Researcher: The target is a ClpX-type ZB domain-containing protein from Planctomycetota: MAPMQRNENGQVVISCDFCGTDWDQVRPMIEGHRGSVICLDCVKQAIADESAPPSQYSCTMCIRDQLPTKLKQWEPSPRPPAANPTAIICHDCLQQASQAFHRDNDVPWSKPQ

The starting design is a 91-residue minibinder: MSIEELKRRVIRAVERLIERVPRDDPDYDEIMRLFEEMKRTRDIYEFRSIIRRLVRLLVKTLSRSSPESRQLLNILIRLYFQYQGYLFRNN

Where do they meet?

Modeller: The binder uses its third and fourth helices. Helix 4 runs across the target's strands, from V12 and I14 to the stretch from M29 to H33, and reaches the target helix bearing C93, Q96 and A97. Helix 3 faces target Q25, V26, R103 and the acidic D104 and D106. Both helices touch target W23. All structures and binding changes here come from computation, not laboratory measurement. Each mutant is compared with the template, meaning the best design so far.

Researcher: Would you call the N74R mutant a stronger or weaker binder?

Modeller: Far weaker, by prediction. Binder N74, on helix 4, hydrogen-bonds to the target backbone at G10 and V12. Arginine still lies against that segment and keeps the G10 bond, but loses the one to V12. The short amide probably suits the spacing of those backbone groups better.

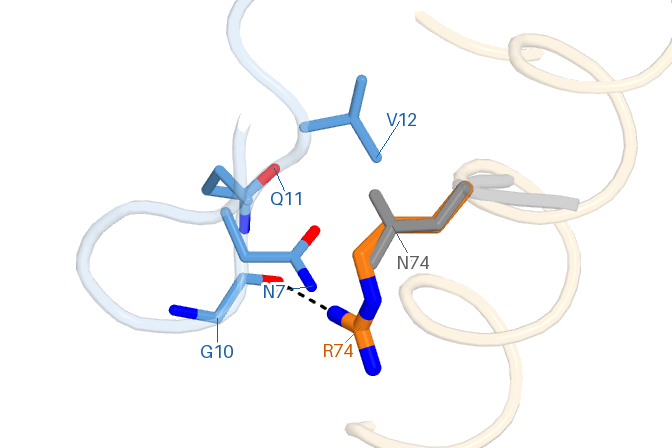
N74R beside target N7, G10, Q11 and V12, with the old side chain gray, the new one orange and target residues blue. Only one of the repeated predictions is pictured each time, with dashes for its possible hydrogen bonds; only those that persist from model to model count as bonds in the text.

Researcher: Does Y45E/R78Y/Y80F/F81R bind more tightly or more loosely than the template?

Modeller: It is predicted to bind much more loosely. In the template, binder Y45 hydrogen-bonds to target R103, R78 rests on target V12, Y80 on target W23, and F81 among target I14, W23, M29 and E31. The mutant cannot be placed reliably, so its contacts are unknown. Putting a charge in F81's largely nonpolar surroundings is a plausible cause, but no mutation is isolated.

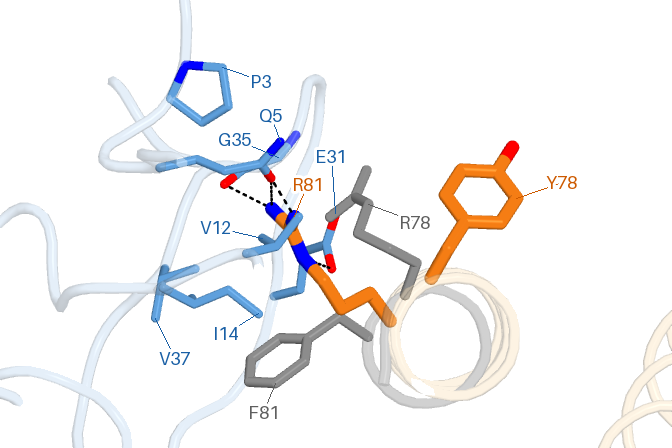
F81R and R78Y near target Q5, V12, I14 and E31.

Researcher: Does F88S make this a better binder?

Modeller: No, the prediction is a worse one. Binder F88, late in helix 4, nestles among target I30, G32, H33, M61, C93, Q96 and A97. Serine only touches I30 and hydrogen-bonds to Q96, apparently leaving that pocket mostly empty. Binder Y45 and R48 also lose their bonds to target R103 and A100.

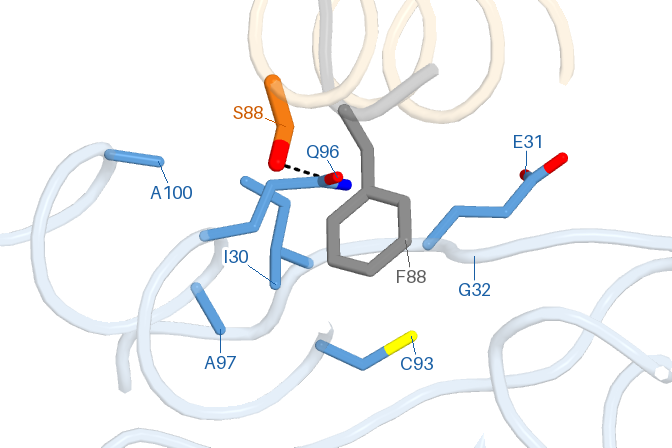
F88S among target I30, G32, C93, Q96 and A97.

Researcher: With E46S/R52Q/F81L/R89E, would the binder hold on more firmly?

Modeller: No, far less firmly, as modelled. Binder Q52 trades salt bridges with target D104 and D106 for a bond to the backbone of target Q25. Binder L81 touches target Q5 and I14 but leaves W23, M29 and E31. Position 46 has little contact either way. New hydrogen bonds, including binder E89 to target H33, do not compensate. The losses at 52 and 81 may both matter.

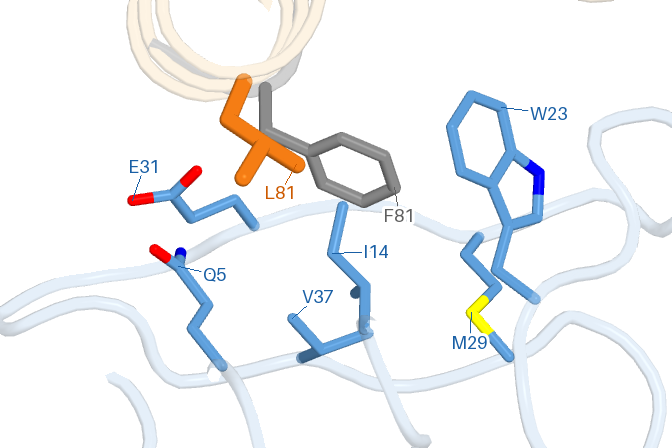
F81L with target Q5, I14, W23, M29 and E31.

Researcher: Should I expect A13E/R20E/T41V/S63G to leave binding intact, or change it?

Modeller: Expect it to stay intact. Binder positions 13 and 20 are on helix 1, and 41 and 63 are in loops. None touches the target consistently before or after, which probably explains the tolerance. The starting design remains the template.

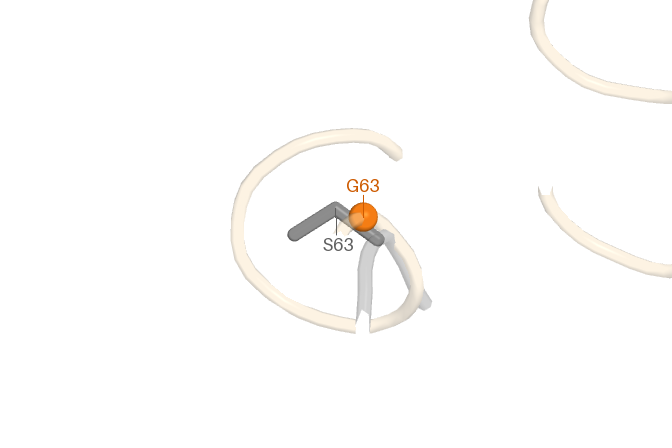
S63G, with no target residue close enough to be drawn.

Researcher: Is F81V alone stronger or weaker?

Modeller: Far weaker in the prediction, with no dependable bound arrangement. This isolates binder F81. Valine is hydrophobic too, but is presumably too short to span target I14, W23 and M29 as the ring does, and its branched shape is less suited to a helix.

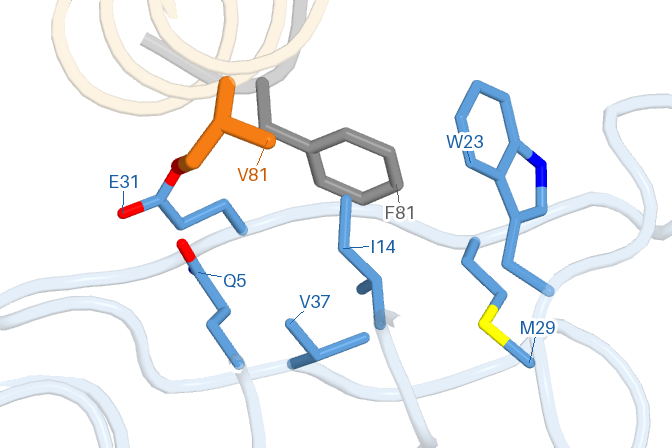
F81V facing target I14, W23, M29 and E31.

Researcher: Does Q84T bind more tightly or more loosely?

Modeller: More tightly, by prediction, and it becomes the template. On helix 4, threonine keeps the packing against target I30 while the hydrogen bond moves from the backbone of target M29 to that of E31. A shorter side chain may give up less freedom in making such a bond. Binder N91 also gains contact with target Q96 and Q99, which could contribute, although binder F88 leaves target H33.

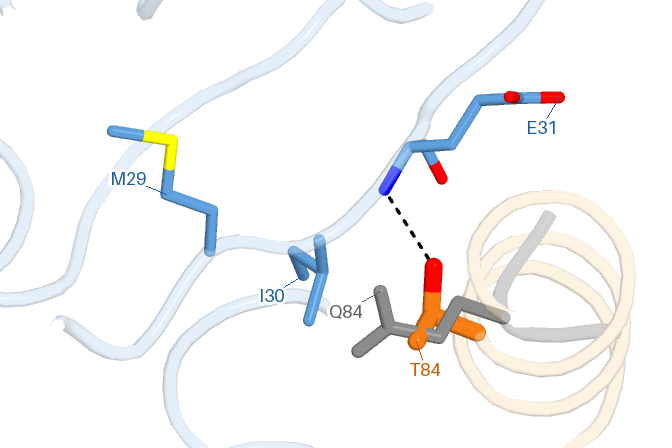
Q84T alongside target M29, I30 and E31.

Researcher: Does R48F/S49E/N74K/F88V improve on this new template?

Modeller: No, it is computed to be much worse, and its placement is uncertain. It removes binder R48, which bonds to target A100 and D104, together with the N74 amide and the F88 ring. It also puts an acid at binder position 49, near target D104 and D106. Any of these could hurt.

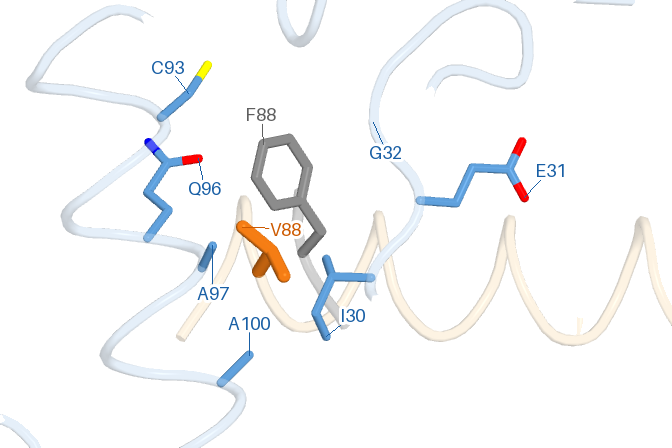
F88V with target I30, G32, C93, Q96 and A97.

Researcher: Would N74W hold the target more firmly?

Modeller: No, less firmly, as modelled. Tryptophan lies against target R6 and V12 but makes neither of asparagine's backbone hydrogen bonds, and binder R78 comes away from target V12. The added surface seems not to repay those losses.

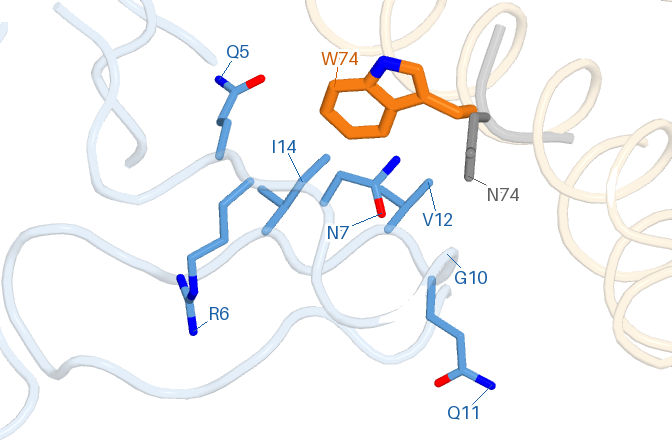
N74W near target R6, G10, Q11 and V12.

Researcher: Should V59I change binding or leave it intact?

Modeller: Predicted binding stays intact, and the template keeps valine. Either side chain on helix 3 rests against target Q25, while binder R56 loses touch with target V26 in the mutant. The extra carbon finds no new partner.

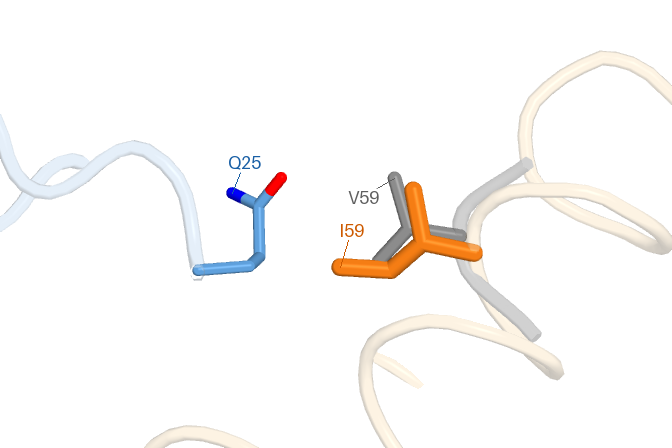
V59I beside target Q25.

Researcher: Would you call R53E stronger or weaker?

Modeller: Neither; the prediction is comparable, so R53 stays. Reversing this helix 3 charge removes its salt bridge to target D106, and binder R52 loses its bridge to target D104. However, binder R48 picks up target D106, and R52 bonds to the backbone of target Q25. These flexible arginines may rearrange enough to cover the loss.

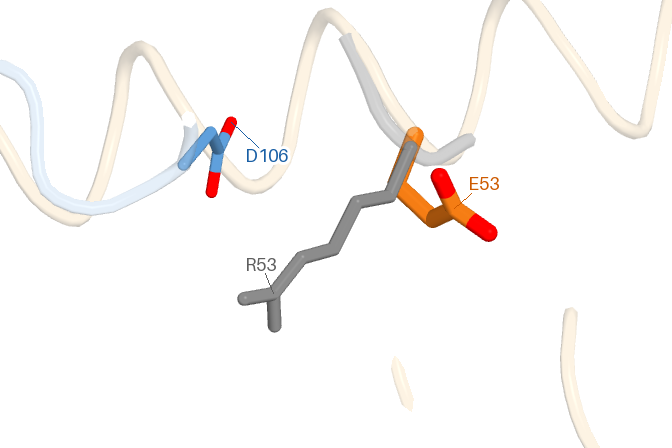
R53E beside target D106.

Researcher: Is binding tighter or looser with R48Y/S49H/F81I/G85N?

Modeller: Far looser, according to the prediction, which finds no trustworthy arrangement. Losing the binder's F81 ring fits the valine result. But the R48 side chain goes too, and larger residues replace binder S49 and G85, which only graze the target's acidic loop and E31 respectively. Their effects cannot be separated.

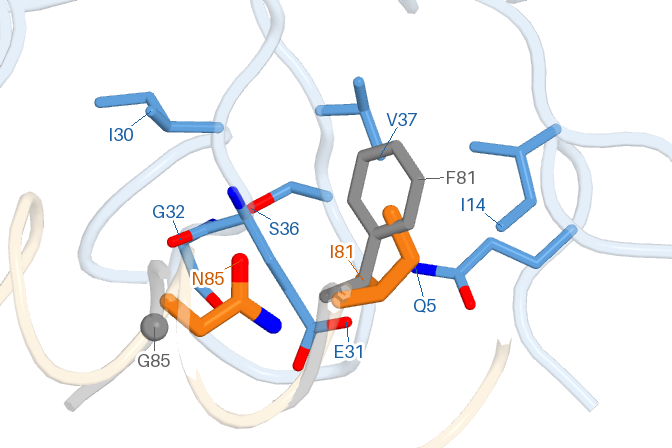
F81I and G85N laid onto the earlier design's pose, near target I14, I30, E31 and G32.

Researcher: Does S49G/R52L/R70T/T84Q make a better binder?

Modeller: No, a worse one, as computed. Binder L52 touches target W23 but cannot form arginine's salt bridges, and Q84 returns to the backbone of target M29, undoing the earlier favorable mutation. Binder positions 49 and 70 remain marginal contacts. The reversion could explain the decline, so this does not establish that R52 is essential.

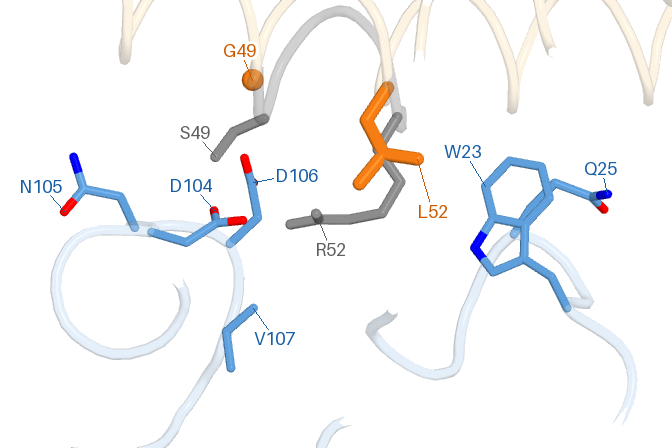
R52L and S49G near target W23, Q25, D104 and D106.

Researcher: Would R70I give a firmer hold?

Modeller: No, the modelled hold is about as firm as before. Binder R70, on helix 4, only brushes target G10, while isoleucine settles against target Q11. This looks like a tolerant edge of the site, and the template is unchanged.

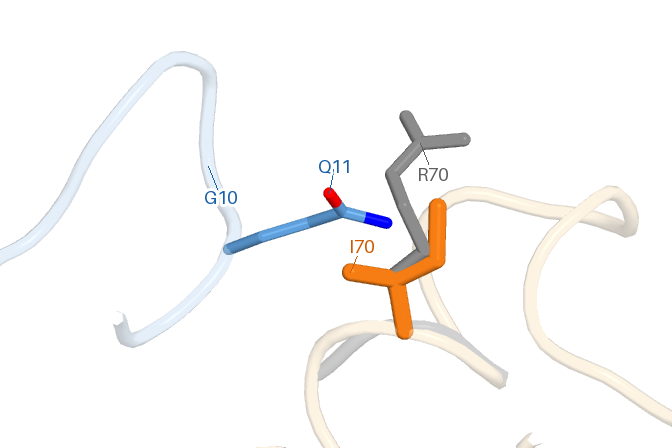
R70I next to target G10 and Q11.

Researcher: Should I expect R48I/R56H/N74W/R78L to change binding?

Modeller: Expect it to stay about the same, so none of these is carried forward. Binder I48, H56 and L78 only skim the target, and W74 again exchanges backbone bonds for packing against target R6 and V12. Binder S49 gains a bond to target D106, and Y45 touches target D104 while losing its bond to R103. Since N74W alone is unfavorable, something apparently compensates, but the contacts do not clearly show what.

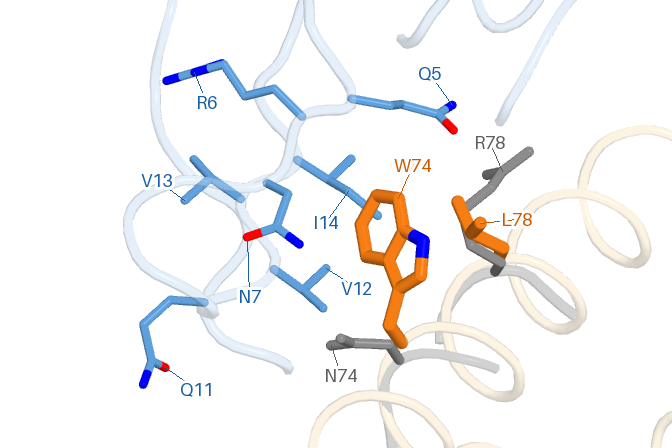
N74W and R78L near target Q5, R6, Q11 and V12.

Researcher: Is Y80R a stronger or weaker binder?

Modeller: Much weaker, by prediction. Arginine on helix 4 still touches target W23, as tyrosine does, but binder V55 loses that same tryptophan and binder R56 loses target Q25 and V26. New hydrogen bonds from binder S49 and R89 do not rescue it. The aromatic ring may support the packing of both helices around W23 in a way a flexible, charged chain cannot.

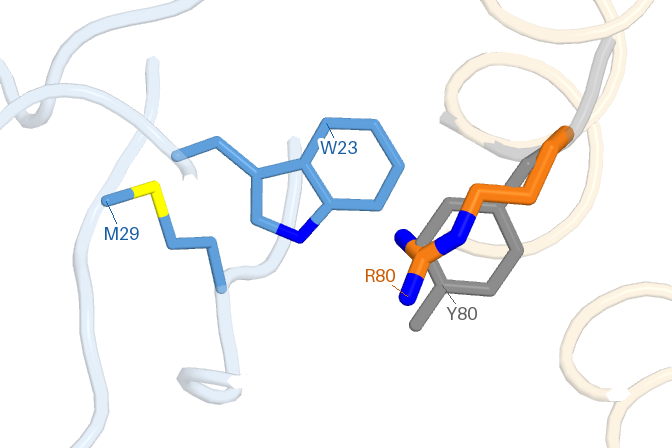
Y80R with target W23 and M29.

Researcher: Does E46N bind more tightly or more loosely?

Modeller: Neither; it is predicted to bind about as well, and E46 stays. In the current template this helix 3 glutamate hydrogen-bonds to target N105, and asparagine does the same, so the charge appears unnecessary.

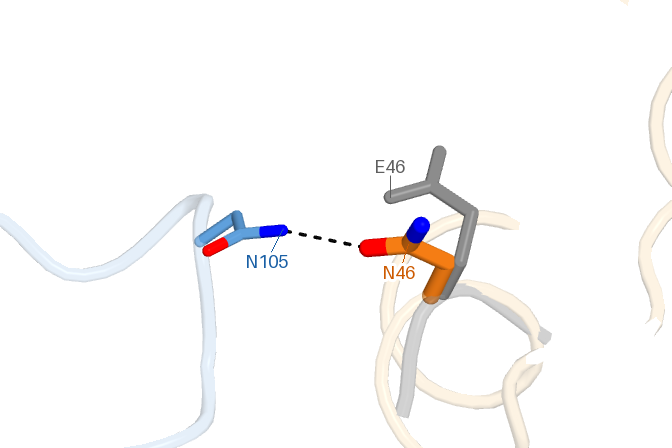
E46N beside target N105.

Researcher: Does V59Y/F81L/G85Y/F88I make the binder better?

Modeller: No, far worse in the prediction, with no reliable bound position. Both binder phenylalanines give way to smaller aliphatic residues, while bulky tyrosines replace V59, by target Q25, and G85, by target E31. Underfilled pockets and crowding are both possible, but neither can be confirmed.

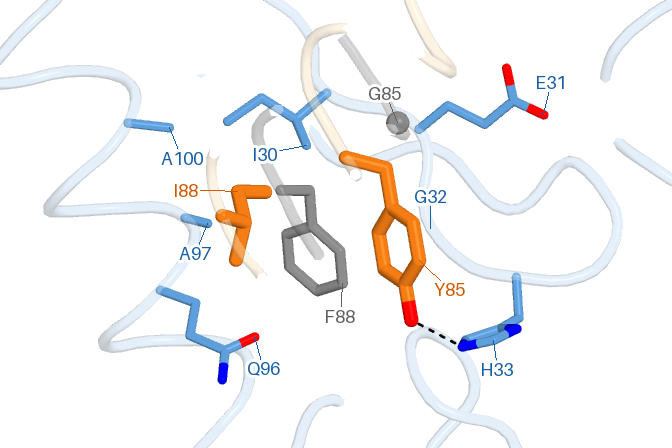
F88I and G85Y near target I30, E31, G32, H33 and Q96.

Researcher: With R48Q/R56H/R70Q/N91Q, would it hold on more firmly?

Modeller: Yes, more firmly, as modelled, and this becomes the template. At the binder's C terminus, N91 bonds to the backbone of target Q96 and touches Q99. The longer Q91 lies along target Q96, Q99 and A100 and hydrogen-bonds to R103. Binder Q48 hydrogen-bonds to target D104 in place of the salt bridge and gives up target A100. Binder H56 keeps target Q25 but not V26, and binder Q70 gains packing against target Q11. The reach of Q91 is an appealing explanation, but the gain belongs to the set.

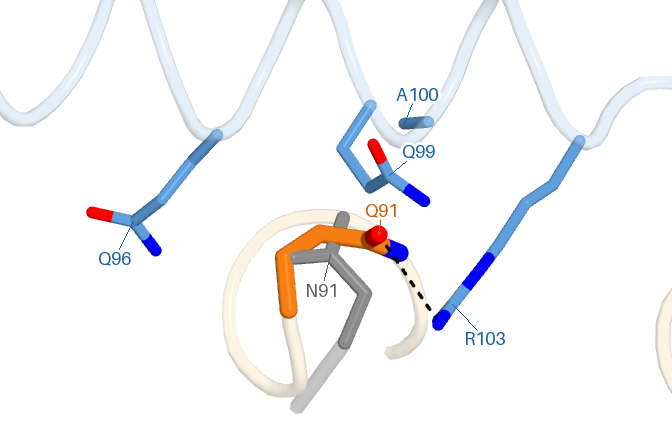
N91Q alongside target Q96, Q99, A100 and R103.

Researcher: Which design is best overall?

Modeller: The one carrying R48Q/R56H/R70Q/Q84T/N91Q, which is predicted to bind far better than the start and has a confidently modelled interface: MSIEELKRRVIRAVERLIERVPRDDPDYDEIMRLFEEMKRTRDIYEFQSIIRRLVHLLVKTLSRSSPESQQLLNILIRLYFQYTGYLFRNQ

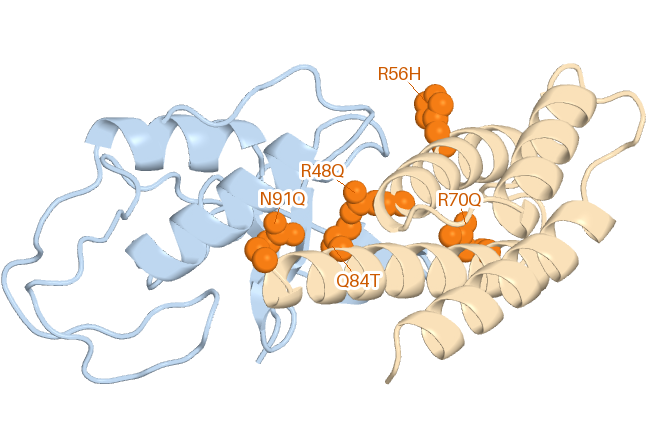
The final complex, with the target pale blue, the binder pale orange and side chains that differ from the start as orange spheres.

Researcher: What does this target want from a binder?

Modeller: The predictions favor aromatic side chains along binder helix 4: Y80 against target W23, F81 across target I14, W23 and M29, and F88 between target I30, M61 and the helix bearing A97. Binder V55 and I77 add nonpolar packing around target W23. They also favor compact polar residues that bond to the target's backbone, with binder N74 meeting G10 and V12, and binder T84 meeting E31. Glutamines at binder positions 48, 70 and 91 with histidine at 56 are favored as a group.

The helix 3 face toward the target's acidic loop appears more forgiving. The best design keeps R52 and R53 there, although reversing the charge at 53 changes little, as do the single mutations at binder positions 46, 59 and 70. The predictions argue against shrinking F81 or F88, putting arginine at 80, or placing a large residue at 74 on its own.